User: How can a nanobody grip a patch of loops, strand and short helix where greasy side chains lie among polar and charged ones? The target is replication protein A, a single-stranded DNA-binding protein, from Methanococcus maripaludis.

Target: MNYKISELMPNLSGTINAEVVAAYPKKEFSRKDGTKGQLKSLFLKDDTGSIRGTLWNELADFEVKKGDIAEVSGYVKQGYSGLEISVDNIGIIEKSLEHHHHHH

Starting nanobody: QVQLQESGGGLVQAGGSLRLSCAASGSIFSDHPTGWYRQAPGKQRELVAVIASGRTDYADSVKGRFTISRDNAKNTVYLQMDSLRPEDTAVYYCNAAQWRETVKLYWGQGTQVTVSS

Predicted structure:
Amino acid sequence: MNYKISELMPNLSGTINAEVVAAYPKKEFSRKDGTKGQLKSLFLKDDTGSIRGTLWNELADFEVKKGDIAEVSGYVKQGYSGLEISVDNIGIIEKSLEHHHHHH
Amino acid sequence: QVQLQESGGGLVQAGGSLRLSCAASGSIFSDHPTGWYRQAPGKQRELVAVIASGRTDYADSVKGRFTISRDNAKNTVYLQMDSLRPEDTAVYYCNAAQWRETVKLYWGQGTQVTVSS
């Protein structure tokens, strides 16, 4: 079921369609058992609000850029600075208008 | 600040019904998602039902038995609980999520529901 960001509540599982306002660099972390994990944070918005999303592990390798319109599915939880979505699936609906690279 | 107060809990036999109410001290429900949560002894709080923008959603364990509804004129949200089972025994909480730049969560104090066999 698709939601607007302003309809999200703690412990809700669902899907949003959102613009990627920022895609932060991938980070590594260590688990208690010594194995490595990785994550990538996104800042997402629609016409009703904004929310942080986290791409865990293999999803952190998903290619997503600022300006993309994405379909994001996951679990809403209360984080330190507000609600956030722990992403379990992501797809690009519309790539950003800047599709070619400019080398500087 | 808006305050939420639950009422309507009590003791009921299995198969019975209860209607919970959540009254707000201000107008918060009409524009913001509202939900019912429950917490049984020794368990984590779980989402039971949510209403937002005229749509409702339910936990699988209560679908077809519970109904969330809203009366904006009374600043009140309801949970109609039918076909109650002993495993529905819990403290029930209402919540409203006020979205602006950031979200603010408002929680009620809870009402006990006890379903005996």

Model: It has to cover nonpolar surface without stranding polar groups. At the start, binder Pro33, Val50, Asn95 and Ala97 surround target Met9, while binder Tyr37 and Leu47 meet the target's Pro10 to Leu12. CDR2 faces target Glu7, and Trp99 in CDR3 lies against target Ile5, Ser6, Leu8 and Leu83. Numbering is sequential along each chain, not an antibody scheme. Every structure and outcome here is computed rather than measured.

User: What does Ala52Pro do in CDR2?

Model: This design is predicted to bind more tightly and becomes the current lead. Alanine touches only target Glu7, whereas proline also reaches Tyr3 and Leu12. Its ring probably fills a small nonpolar space and may steady the loop. Elsewhere, binder Arg45 gains a hydrogen bond to target Gln78 and binder Glu101 pairs backbones with target Ser50, though a few other contacts lapse.

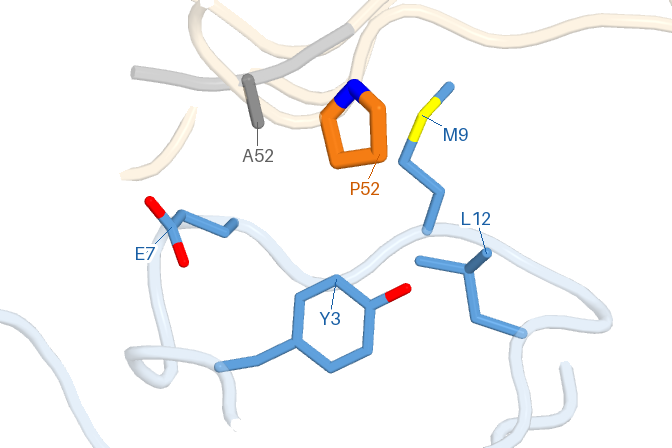
Ala52Pro beside target Tyr3, Glu7, Met9 and Leu12, with the old side chain gray, the new one orange and target residues blue. In every panel, a dashed line is a polar contact in that particular model; some don't hold up in repeat predictions, and the text doesn't count them.

User: And Asp57Ile/Leu105Pro?

Model: Predicted affinity is much lower, with no reliable placement on the target. In the lead, Asp57 in CDR2 only grazes target Tyr3 and Leu12, while Leu105 in CDR3 rests on target Pro10, Gln78 and Leu83. Proline could shorten that reach and distort the backbone, but either substitution may be responsible.

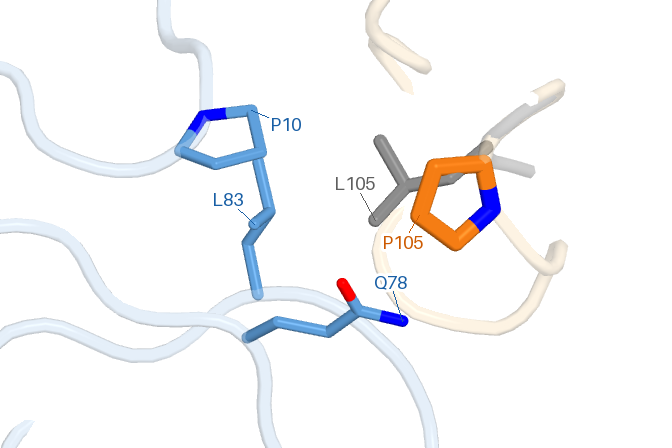
Leu105Pro laid onto the lead's pose, near target Pro10, Gln78 and Leu83.

User: What about Leu105Ile?

Model: It is predicted to bind far more weakly. Isoleucine keeps target Pro10 and Leu83 but loses Gln78, and the hydrogen bonds from binder Arg45 and Glu101 disappear. Since the two side chains are equally large and greasy, shape seems to matter: branching next to the backbone may shift CDR3.

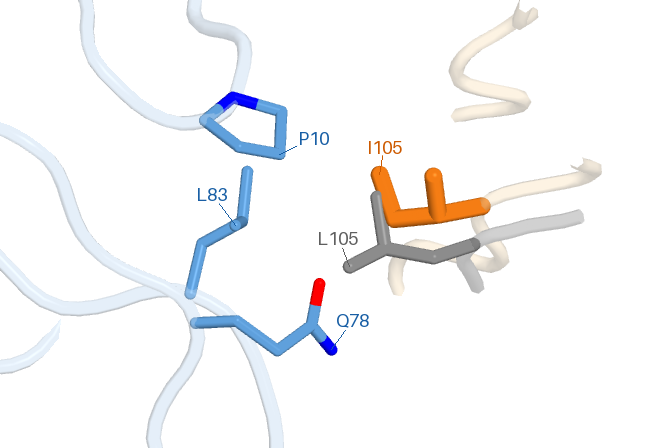
Leu105Ile with target Pro10, Gln78 and Leu83.

User: How does Pro33Glu fare in CDR1?

Model: Predicted affinity falls sharply, and no dependable complex emerges. Proline sits against target Glu7 and Met9. Glutamate would bring a negative charge beside another acid and a nonpolar side chain, a likely mismatch with both.

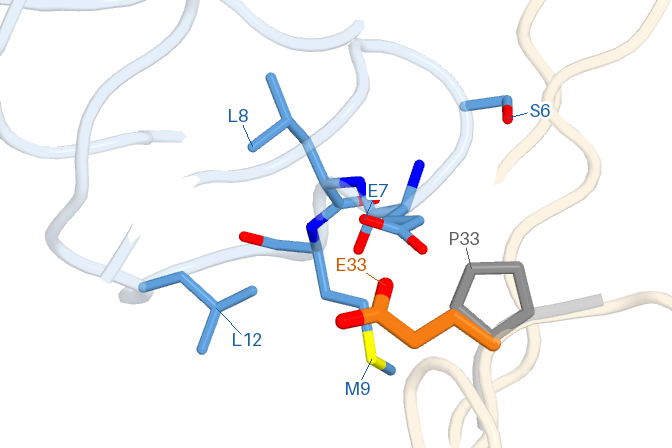
Pro33Glu overlaid on the lead's pose, by target Glu7 and Met9.

User: And Pro52Glu?

Model: The design is predicted to bind much more weakly, and its position is uncertain. A carboxylate would replace the ring nestled among target Tyr3, Glu7 and Leu12, plausibly suffering both partial burial and repulsion from Glu7.

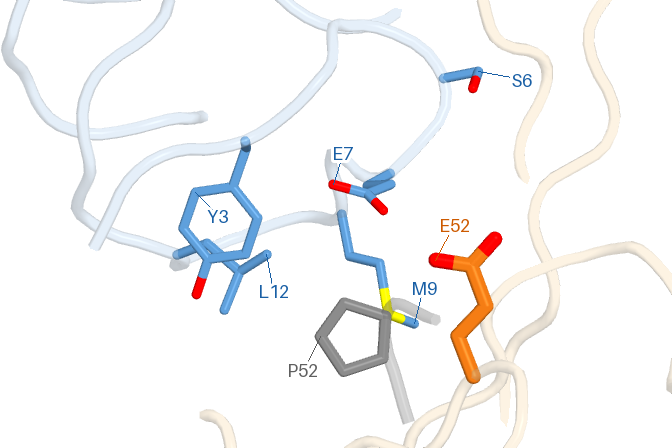
Pro52Glu placed on the lead's pose, near target Tyr3, Glu7 and Leu12.

User: What about the opposite charge, Pro52Arg?

Model: Predicted affinity is again far lower, with no trustworthy pose. Arginine could in principle pair with target Glu7, but both charges fare badly here, suggesting that the space suits a compact, uncharged residue.

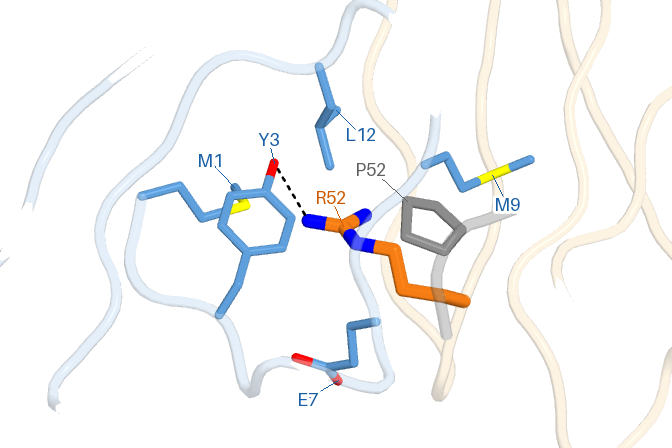
Pro52Arg with target Tyr3, Glu7, Met9 and Leu12.

User: What happens with Arg100Thr in CDR3?

Model: Predicted affinity is about the same, so the lead stays. Both residues merely brush target Thr48 and Gly49. The bond from binder Arg45 to target Gln78 goes without evident cost.

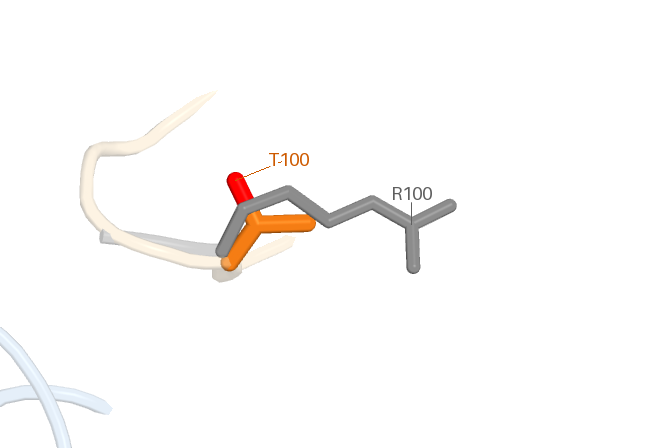
Arg100Thr, with no target residue near enough to show.

User: And Arg55Ile in CDR2?

Model: It is predicted to bind far more weakly, with no convincing docked arrangement. Arg55 only skims target Met1 and Tyr3 in the lead, so its contacts explain little. It forms a salt bridge with target Glu7 in the starting design, so its charge may still help.

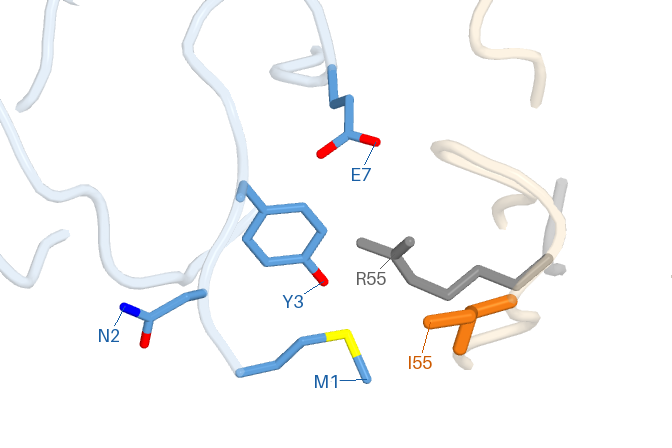
Arg55Ile near target Met1, Asn2, Tyr3 and Glu7.

User: What does Val103Ala/Lys104Thr do in CDR3?

Model: Predicted affinity is higher, and this design is now the current lead, retaining Pro52. Alanine keeps valine's contact with target Leu83 but gives up Gly82, and neither residue at 104 touches the target steadily. Binder Trp99 gains packing against target Leu8 and Leu83, and binder Thr102 against target Ser50, while the Arg45 bond is lost. The loop may settle closer, though neither substitution can be credited alone.

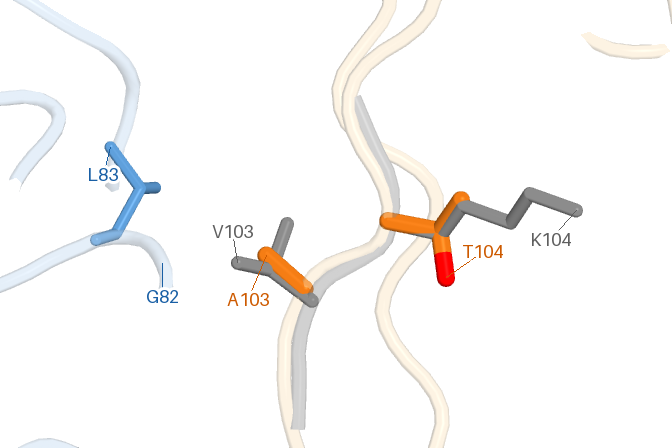
Val103Ala/Lys104Thr with target Gly82 and Leu83.

User: How about Asp31Thr in CDR1?

Model: Predicted affinity is essentially unchanged, and the substitution is not kept. Neither side chain makes lasting contact with the target, which fits the indifference to losing this charge.

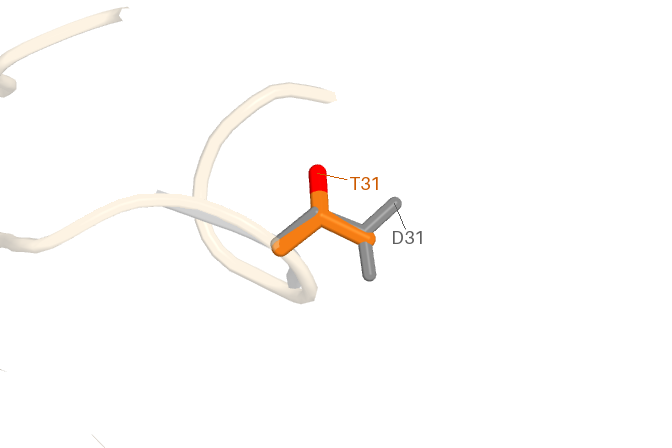
Asp31Thr, with no target residue within drawing range.

User: And Gly35Thr/Arg100Lys?

Model: The pair is predicted to bind much more weakly and yields no reliable pose. Gly35, at the end of CDR1, lies just at the edge of target Met9, so a side chain there might crowd it. That seems likelier than harm from lysine at the peripheral position 100, but the two are not separated.

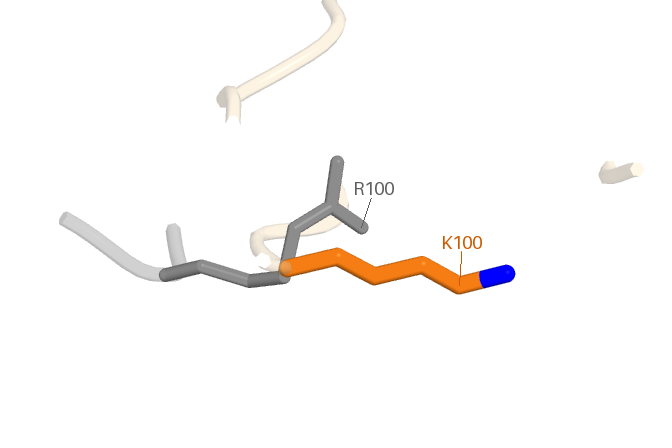
Arg100Lys superimposed on the lead's pose, with no target residue close enough to draw.

User: What about Asn95Asp, at the base of CDR3?

Model: Predicted affinity drops steeply, and the binder cannot be placed with confidence. Asn95 lightly touches target Met9 and Pro10. Aspartate is nearly the same shape, so the probable cost is a charge sheltered from water beside nonpolar residues.

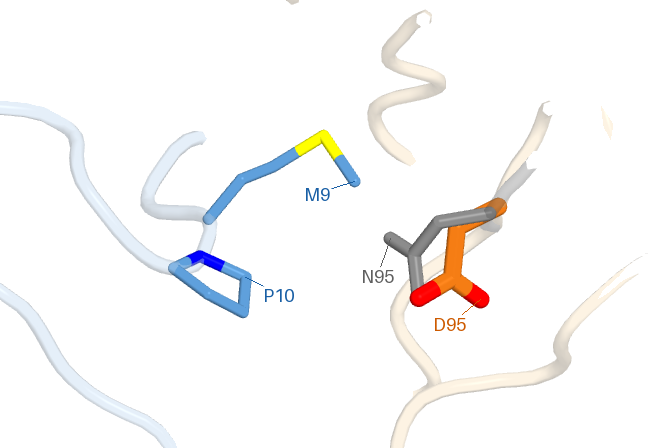
Asn95Asp next to target Met9 and Pro10.

User: How does Thr34Val/Arg100Thr compare?

Model: It is predicted to bind more weakly. Position 34 in CDR1 stays marginal to target Met9, and position 100 slips off target Gly49. Binder Pro52, Ser53 and Thr102 lose their respective contacts with target Leu12, Glu7 and Ser50, although binder Asn95 packs closer to Met9. Arg100Thr is neutral in the earlier lead, which casts suspicion on the valine.

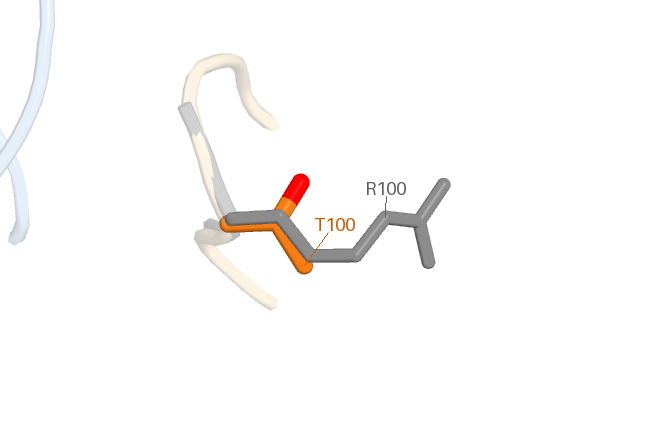
Arg100Thr, with no target residue nearby to display.

User: And Pro33Gly/Val50Leu?

Model: Predicted affinity is much lower. Glycine abandons target Glu7 and scarcely reaches Met9. Leucine in CDR2 keeps Met9 and adds target Leu12, but binder Pro52 loses Tyr3 and Leu12, and binder Trp99 loses its hydrogen bond to the target's Leu8 backbone. A gap at 33, crowding at 50, or both could unseat the interface.

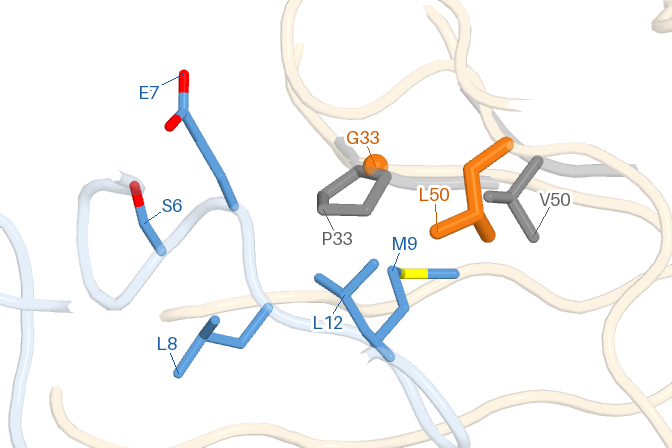
Pro33Gly/Val50Leu with target Glu7, Met9 and Leu12.

User: What does Gly35Val/Ser53Tyr give?

Model: It is predicted to bind far more weakly, without a credible pose. Valine adds bulk near target Met9, and tyrosine replaces a small CDR2 residue lying against target Glu7. Either could clash, though this echoes the earlier design that enlarges Gly35.

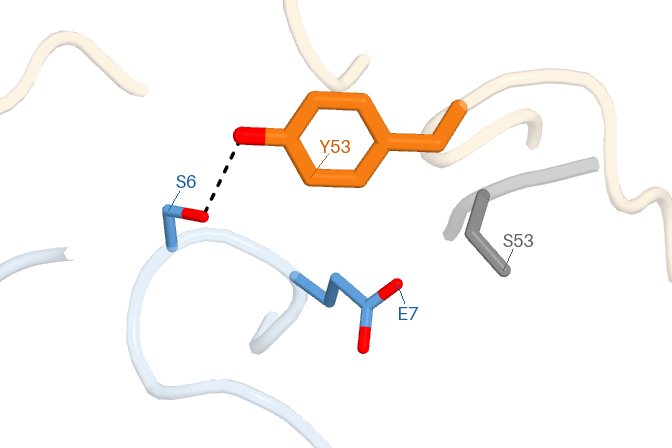
Ser53Tyr beside target Ser6 and Glu7.

User: And Arg100Gly?

Model: Predicted affinity holds about level, and the lead keeps arginine. Glycine makes the same glancing contact with target Thr48 and Gly49, so the side chain appears dispensable.

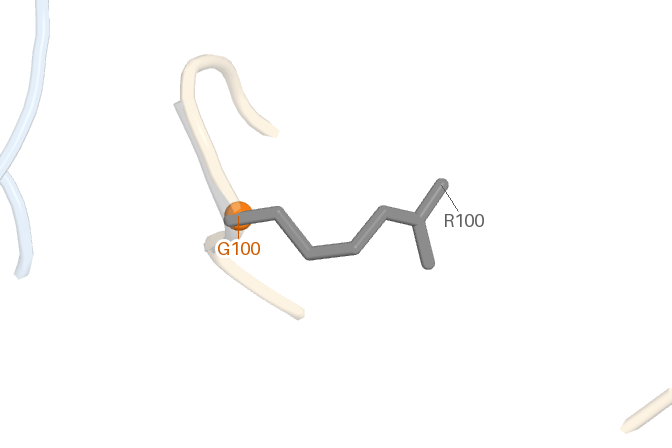
Arg100Gly, with no target residue close enough to include.

User: What about Pro52Gly?

Model: This design is predicted to bind more weakly. Glycine loses the packing on target Tyr3, Glu7 and Leu12, and neighboring binder Ser53 lets go of Glu7. The position apparently needs enough bulk to fill the space, and perhaps proline's stiffness too.

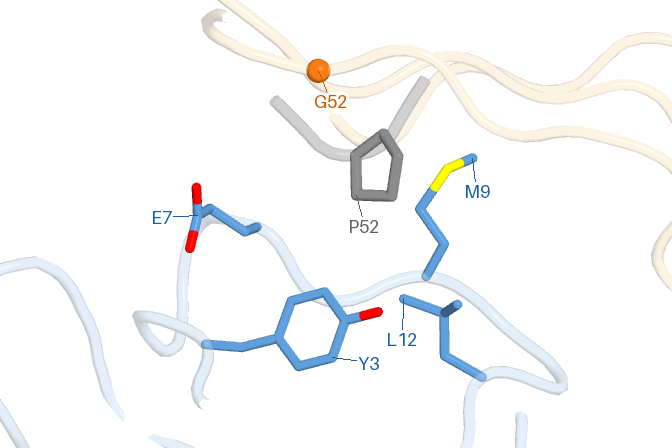
Pro52Gly with target Tyr3, Glu7, Met9 and Leu12.

User: And Thr34Leu?

Model: Predicted affinity is lower. Leucine, like threonine, hardly touches target Met9, yet binder Pro52 loses target Leu12, as it does in the Val34 design. Threonine may support the neighboring loops indirectly, though its own contacts do not show how.

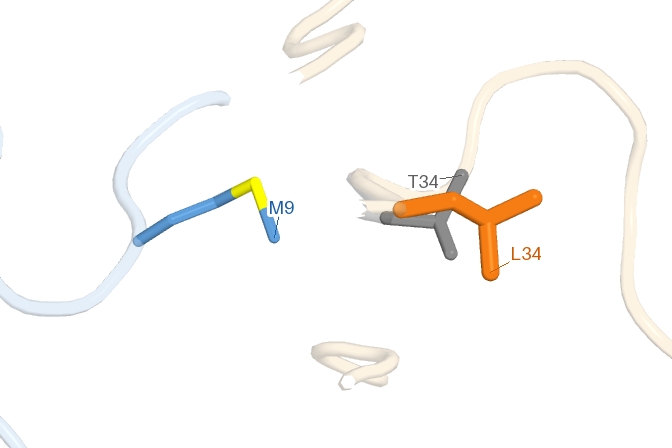
Thr34Leu near target Met9.

User: Which design comes out best overall?

Model: The one carrying Ala52Pro/Val103Ala/Lys104Thr. It is predicted to bind much more tightly than the start, with moderate confidence in the modelled interface.

Final nanobody: QVQLQESGGGLVQAGGSLRLSCAASGSIFSDHPTGWYRQAPGKQRELVAVIPSGRTDYADSVKGRFTISRDNAKNTVYLQMDSLRPEDTAVYYCNAAQWRETATLYWGQGTQVTVSS

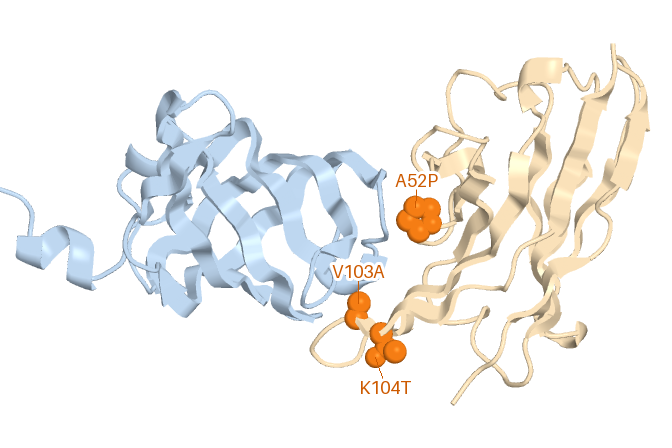
The whole final complex, with the target pale blue, the binder pale orange and side chains that differ from the start as orange spheres.

User: So what does this target want from a binder?

Model: The predictions favor compact, uncharged packing around target Glu7, Met9 and Leu12, supplied by binder Pro33, Val50 and Pro52. Binder Tyr37 and Trp99 add aromatic surface and hydrogen bonds to the target backbone, Leu47 covers target Asn11 and Leu12, and Trp107 meets target Pro10 and Gln78, although these four are never varied. In CDR3, the predictions favor leucine at 105 against target Pro10, Gln78 and Leu83, and Ala103 together with Thr104, while binder Glu101 hydrogen-bonds to target Ser50.

They also favor keeping binder Thr34, Arg55 and, less certainly, Gly35, despite their light contacts. Binder positions 31 and 100 look tolerant. The things to avoid are an acid at 33 or 95, either charge or glycine at 52, isoleucine at 105, and probably extra bulk at 35, next to target Met9.